# Editing a nanobody against a bacterial TlpA family protein disulfide reductase

Target sequence: MNNRIYKSLSIALVLILTNFLNIQGVSAAQTLTEVKGKPAAVNFKLEDQEGKFIQLTDYKGKVVIVNFWATWCPPCRKEMPSMQRAWEKLQKEDIVMLAINIGEDSDAIFTFTAEYPVDFPLLMDKTSSVSREWHVRGLPSTYVIDPQGRIIYQAIGGREWDAPEILEKIRKLKK

Starting nanobody, numbered sequentially rather than by an antibody scheme: QVQLQESGGGLVQPGGSLRLSCAASGTTRTPLIMGWYRQAPGKERELVASIFIGGHAFYAESVEGRFTISRDNVKNTLYLQMNSLKPEDTAMYYCRDFDRNSWGQGTQVTVSS

Computed backbone of the complex, before any changes:
């Protein structure tokens, strides 16, 4: 039947085939974490850079990605291009992305967007009150919310947000 | 309304150390984020380090590995341990409460031979 190499390759092929069937979902240390209990997301009402108020509850029925960030946060800056790429795909699927800036004003955010252009809403939590209520303990912190308003996934630290396995998890929360 | 008072600045030789303190008064709620900024003559104020209520900290690249930010939430005091000081660290150092966008008056740090 086989020498030791062939048997090892056969077993590895079966494991690789089953892993290959799930390879889009196997990205070890940098995926999303399921949130136990799937708690209801706390509402917020924050201004974007144009002075428009955005509320989380206005998006009931949709998948919402809520990101907490700051311009002085290196891993926040590093992930922003991938967030924009993910947004370009996900907005066509009626999935919402909101990025909540902690403690900065519109001038700081405008300067940031000149270097890191993004098109999803950038909301201002100038007093950190929303960030505190969401128990943000580090940056970046990102939460994925299902159509019923429950927090399903979180990511502490940066991600490549347009990675296929991440997009797949987010898309599966749609009805 | 919070009032912030920095202390611990001074004159030090290159390679020396200083420990800055910032005492907060007039508040009952510990802020989510506090930080140290600095402003050198002719330059814009820049973030040196920030720290979340639970101890997670961020540092400017220019000070990482040399400075350590910490906070005592019981005493409402913020600290900056500055080691291996360089002339380019010369600046007025300010404490900030991010929740209230409140600033102290500053403490001068001068590093010269």
């Amino acid at each position: 039947m086989n020498n030791r190499i062939y048997k090892s390759l056969s077993i590895a092929l079966v494991l690789i085939l089953t892993n290959f069937l799930n390879i889009q979902g196997v990205s070890a240390a940098q995926t999303l974490t399921e949130v136990k209990g799937k708690p209801a997301a706390v509402n917020f009402k924050l201004e974007d850079q144009e002075g428009k108020f955005i509320q989380l509850t206005d998006y009931k029925g949709k998948v919402v990605i809520v990101n907490f960030w700051a311009t002085w946060c290196p891993p926040c800056r590093k992930e922003m291009p991938s967030m924009q790429r993910a947004w370009e795909k996900l907005q066509k699927e009626d999935i919402v992305m909101l990025a909540i800036n902690i403690g900065e004003d519109s001038d700081a955010i405008f300067t940031f967007t000149a270097e890191y252009p993004v098109d999803f809403p950038l909301l201002m939590d100038k007093t950190s009150s929303v960030s505190r209520e969401w128990h943000v303990r580090g940056l970046p912190s990102t939460y994925v919310i299902d159509p019923q308003g429950r927090i399903i996934y979180q990511a502490i630290g940066g991600r490549e947000w347009d990675a296929p396995e991440i997009l797949e998890k987010i898309r599966k929360l749609k009805k | 309304q919070v009032q912030l008072q920095e202390s611990g600045g001074g004159l030090v030789q290159p390679g020396g150390s200083l420990r800055l303190s910032c005492a907060a008064s007039g508040t009952t709620r510990t802020p989510l984020i506090m930080g140290w900024y600095r402003q050198a003559p002719g330059k814009e104020r820049e973030l040196v380090a920030s720290i979340f209520i639970g101890g997670h900290a961020f540092y400017a690249e220019s000070v990482e590995g040399r400075f350590t930010i910490s906070r005592d939430n019981v005493k409402n005091t913020l600290y900056l341990q500055m080691n291996s000081l360089k002339p380019e660290d010369t600046a007025m150092y300010y404490c900030r409460d991010f929740d209230r966008n409140s600033w102290g008056q500053g403490t001068q740090v001068t590093v010269s031979s």

All structures and statements about binding here come from computational predictions of the interface, not from measurements.

## F58M

The model predicts that F58M impairs binding relative to the parent sequence, meaning the best design so far. In the binder's CDR2, Phe58 lies against target residues Trp72, Cys73, Pro74, Pro75 and Leu139, whereas methionine retains only Cys73 and Pro75. A flexible chain probably covers this nonpolar patch less well than a flat ring. Phe58 stays.

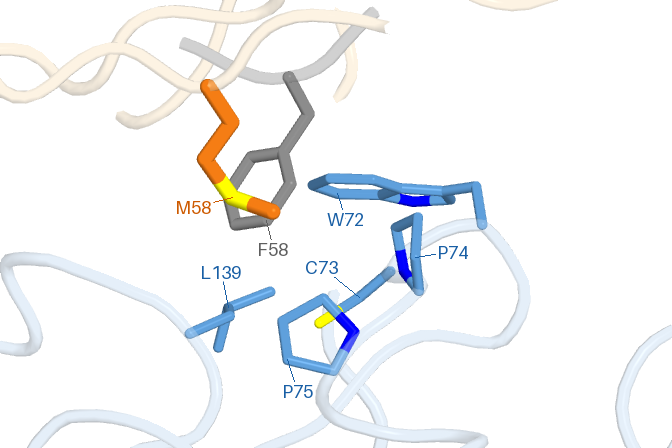
F58M beside target Trp72, Cys73, Pro74, Pro75 and Leu139, with the old side chain in gray, the new one in orange and target residues in blue. Here and below, any dashes link polar atoms that lie close in one sampled model; some don't hold up in repeat predictions, and the text doesn't count them.

## P31N/D99Q

With P31N/D99Q, the modelled hold on the target is much looser. In the parent sequence, CDR1 Pro31 only grazes the target's helical Arg132, while CDR3 Asp99 forms a salt bridge with it. The variant cannot be placed reliably. Removing the negative charge and freeing a backbone constrained by proline are both plausible causes, and this design cannot separate them. Neither edit is kept.

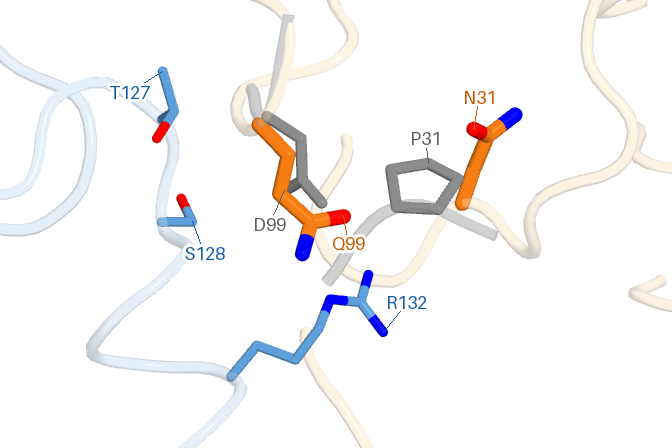
P31N/D99Q, superimposed on the parent's pose, near target Thr127, Ser128 and Arg132.

## F52W

F52W greatly reduces predicted target engagement. The binder's Phe52, in CDR2, rests along the target loop formed by Val136, Arg137, Gly138 and Leu139. With tryptophan, the model finds no convincing bound arrangement, perhaps because the larger indole does not fit so close to the target's backbone. The edit is dropped.

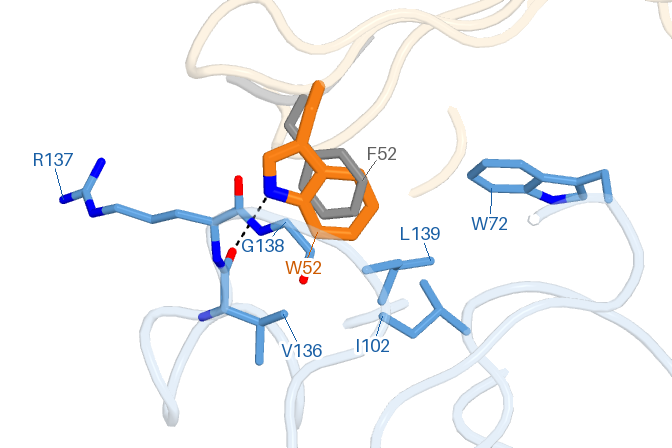
F52W with target Trp72, Ile102 and the loop from Val136 to Leu139.

## P31F

Predicted binding after P31F is far weaker. Although the binder's Pro31 makes only glancing contact with target Arg132, replacing it with phenylalanine leaves the binding geometry uncertain. So slight a contact does not explain the loss; proline may instead hold CDR1 in a suitable shape, which would also fit the P31N/D99Q result. Pro31 stays.

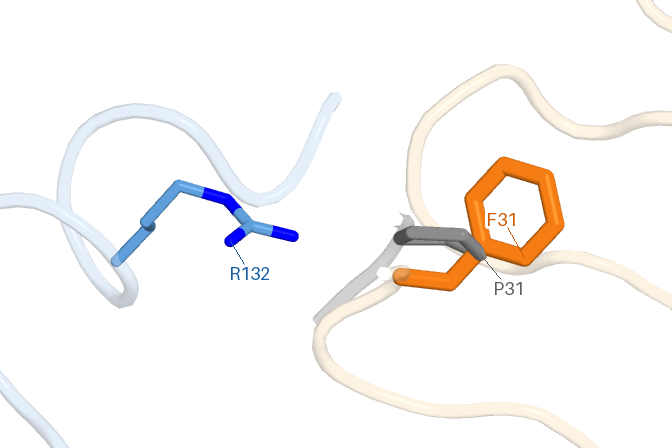
P31F next to target Arg132.

## R96P

Compared with the parent sequence, R96P produces much looser binding in the model. Arg96 in CDR3 donates a hydrogen bond to the backbone of target Gly103, and the proline variant has no dependable pose. Proline cannot supply that bond and may also distort the base of CDR3, so the loss need not reflect the contact alone. Arg96 is retained.

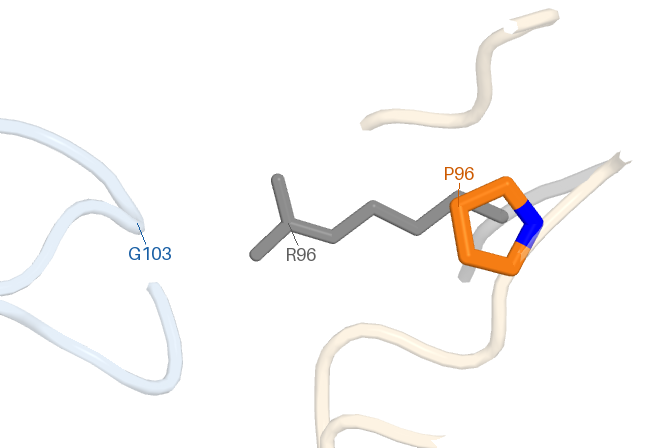
R96P, superimposed on the parent's pose, near target Gly103.

## H56Q

The H56Q variant is expected to grip the target more firmly. In CDR2, His56 sits against target Gly138. Glutamine preserves this contact and adds a hydrogen bond to the backbone of Leu139, while the binder's Phe52 gains contact with Trp72. A flexible amide seems well suited to reaching the loop's exposed backbone. This design becomes the parent sequence.

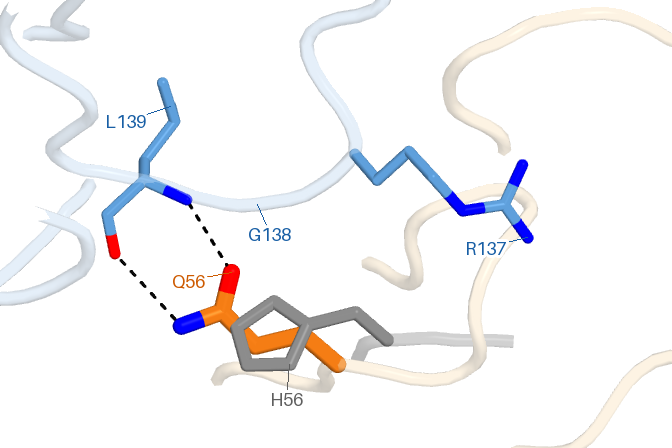
H56Q beside target Arg137, Gly138 and Leu139.

## F58Y

The prediction for F58Y is improved binding. Tyrosine keeps the binder's ring against target Trp72 and Leu139, gives up Cys73, Pro74 and Pro75, and hydrogen-bonds to the Leu139 backbone. Nearby, Gln56 loses its own bond to that backbone and Phe52 leaves Trp72, while Phe52 gains contact with Val136 and Ile53 with Arg137.

Since one hydrogen bond replaces another, the benefit may come from a resettling of CDR2 as much as from the added hydroxyl. F58Y is carried forward.

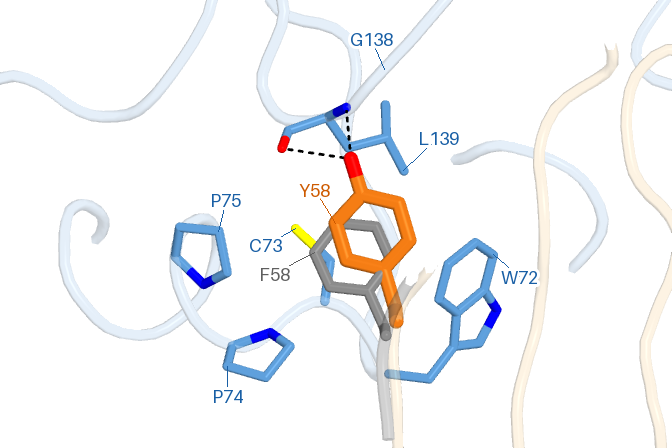
F58Y among target Trp72, Cys73, Pro74, Pro75, Gly138 and Leu139.

## L32F

L32F loosens the binder's computed hold on the target. In CDR1, Leu32 touches Ser131 and Arg132 of the target helix. Phenylalanine keeps both and extends to Val136, but the binder's Ile53 loses contact with Arg137. One possibility is that the new ring crowds Phe52, which also touches Val136. The parent sequence is unchanged.

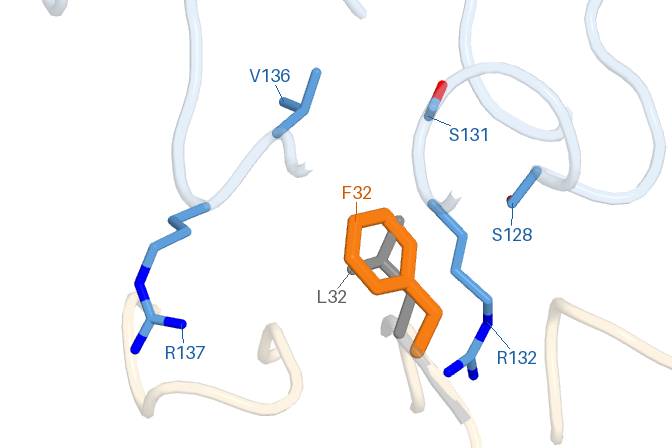
L32F with target Ser128, Ser131, Arg132, Val136 and Arg137.

## L32F/F52L

Under L32F/F52L, predicted engagement improves on the parent sequence. The binder's Phe32 now spans target Ser128, Ser131, Arg132 and Val136, while Leu52 retains only Gly138 from the loop that Phe52 covered. Ile53 loses Arg137, Phe98 loses Trp72, and the hydrogen bond from Arg96 to Gly103 disappears.

These losses make the gain hard to explain from contacts alone. Because L32F by itself is unfavorable, F52L makes the difference in this background, possibly by leaving room for the ring at position 32. Whether F52L would help alone is untested. Both edits are adopted.

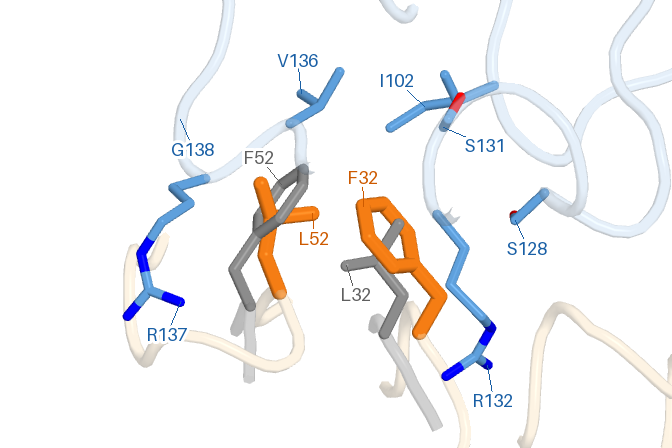
L32F/F52L with target Ile102, Ser128, Ser131, Arg132, Val136, Arg137 and Gly138.

## D99H

The model gives D99H severely impaired binding. The salt bridge between the binder's Asp99 and target Arg132 is lost, and histidine leans against Thr127 instead. This single edit supports the inference that Arg132 needs a negatively charged partner here, consistent with the earlier design containing D99Q. Asp99 stays.

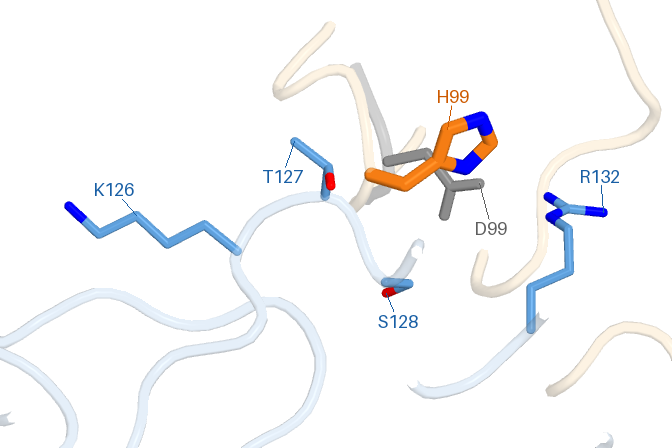
D99H near target Lys126, Thr127, Ser128 and Arg132.

## R100T

R100T leaves the modelled hold about the same. Neither arginine nor threonine at this CDR3 position makes a persistent contact with the target, which probably explains why a change in both size and charge matters so little. The parent sequence keeps Arg100.

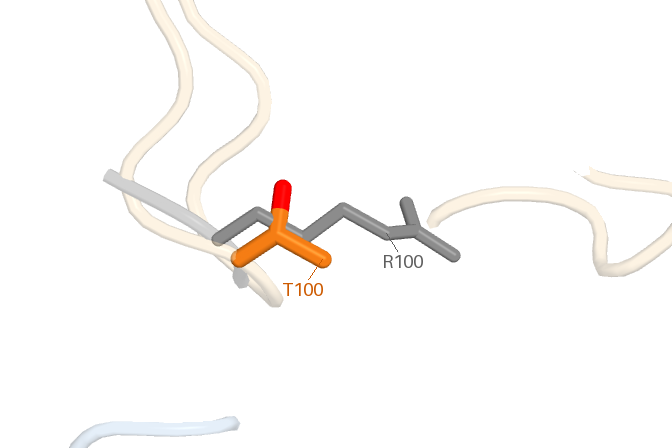
R100T, with no target residue close enough to be drawn.

## R29K/S50Q

R29K/S50Q sharply lowers predicted engagement. In CDR1, Lys29 behaves like Arg29, touching target Arg132 and keeping a positive charge close to it. In CDR2, Gln50 maintains the contact that serine makes with Trp72 and adds a hydrogen bond to it. The binder's Phe32 gains Ile102, while Tyr58 loses contact with Leu139.

The longer side chain at position 50 may displace its neighbors, but the contacts do not clearly account for so large a drop, and neither edit is tested alone. Both are discarded.

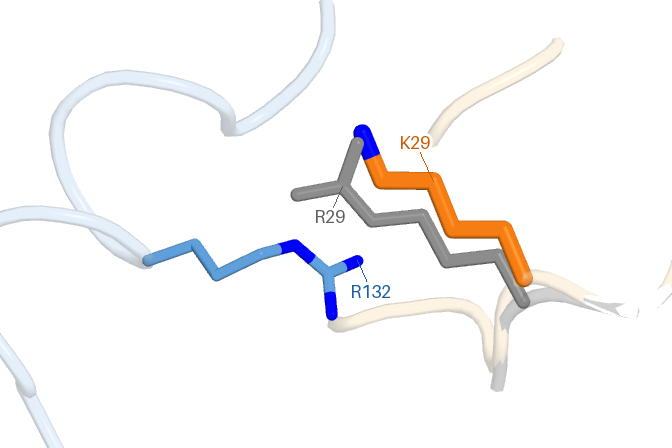
The R29K edit beside target Arg132.

## G54A/Y58F

Binding after G54A/Y58F is predicted to be stronger. In CDR2, Gly54 scarcely reaches target Arg137, whereas the methyl group of alanine rests against it. Restoring Phe58 removes the tyrosine's hydrogen bond and contact with Leu139, keeps Trp72 and Cys73, and adds Pro74. The binder's Gln56 recovers its bond to the Leu139 backbone, Leu52 reaches Leu139, and Phe98 returns to Trp72.

Gln56 and Tyr58 thus appear to be alternative partners for the same stretch of backbone. The gain cannot be assigned to either edit, so it does not show that phenylalanine is generally preferable to tyrosine. Both edits enter the parent sequence.

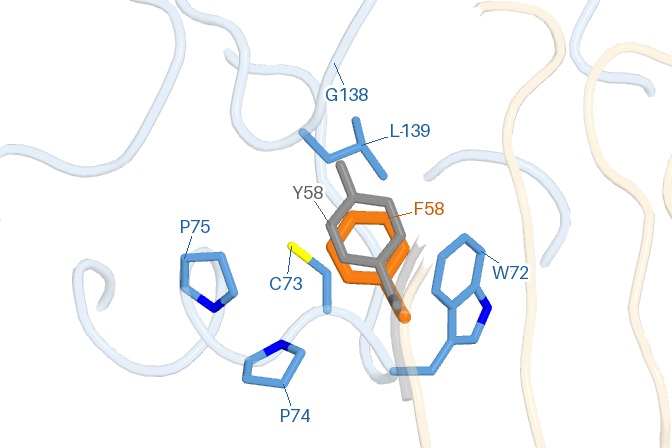
The Y58F edit among target Trp72, Cys73, Pro74, Pro75, Gly138 and Leu139.

## F32N

Relative to the parent sequence, F32N yields much looser computed binding. The binder's Phe32 covers target Ser128, Ser131, Arg132 and Val136, whereas asparagine only brushes the first three and misses Val136. A short polar side chain probably leaves this surface underfilled, especially with the smaller leucine at position 52. Phe32 is retained.

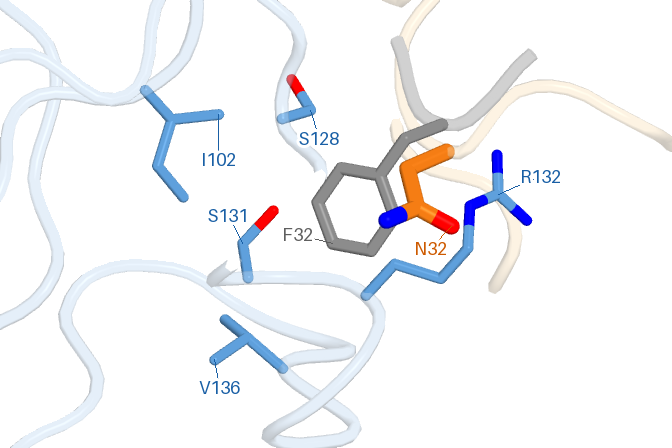
F32N with target Ile102, Ser128, Ser131, Arg132 and Val136.

## A54P

Judged against the parent sequence, the A54P variant's predicted hold is looser. Proline touches target Arg137 just as alanine does, and the binder's Leu52 gains contact with Trp72. The contacts therefore do not explain the decline, though proline may strain this part of CDR2. Ala54 stays.

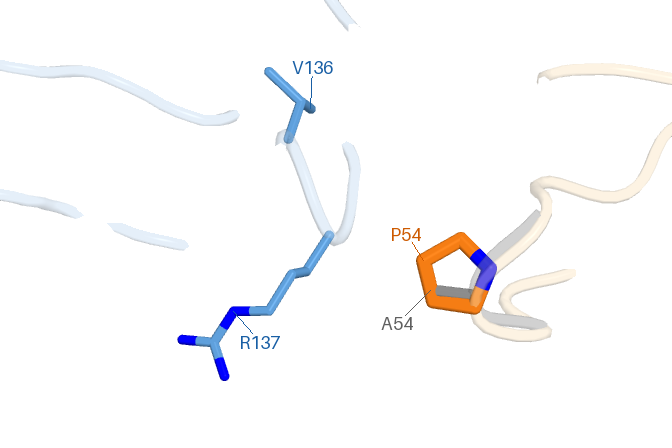
A54P beside target Val136 and Arg137.

## The resulting design

The best design carries L32F/F52L/G54A/H56Q, with position 58 back at its original phenylalanine. It is predicted to bind far better than the starting nanobody, and its interface is modelled with confidence.

Final sequence: QVQLQESGGGLVQPGGSLRLSCAASGTTRTPFIMGWYRQAPGKERELVASILIAGQAFYAESVEGRFTISRDNVKNTLYLQMNSLKPEDTAMYYCRDFDRNSWGQGTQVTVSS

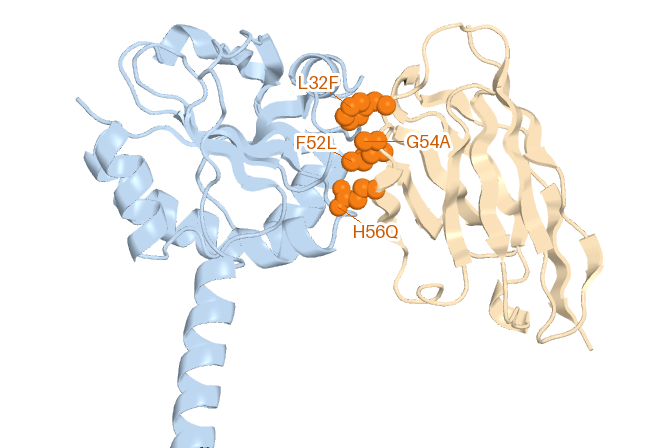
The final complex, with the target in pale blue, the binder in pale orange and side chains that differ from the start as orange spheres.

## What the predictions favor

At the target helix, the predictions favor a negative charge at binder position 99 to pair with Arg132, which also forms a backbone hydrogen bond with the binder's Thr30. Position 32 suits a hydrophobic side chain, with phenylalanine favored when position 52 is leucine. Proline is preferred at position 31, probably for loop shape.

Around target Trp72, the favored surface is largely nonpolar, built from the binder's Ile33, Leu47, Phe98 and an aromatic ring at position 58, alongside the small Ser50. Along the target loop from Arg137 to Leu139, the model favors Leu52, a small residue at position 54, and a hydrogen-bond partner for the Leu139 backbone, supplied by Gln56 or Tyr58.

The predictions argue against removing the charge at position 99, or introducing tryptophan at 52, asparagine at 32, methionine at 58, or proline at 54 or 96. The R29K/S50Q pair is also disfavored. Added contacts do not reliably improve predicted binding, and positions 32 and 52 are best evaluated together.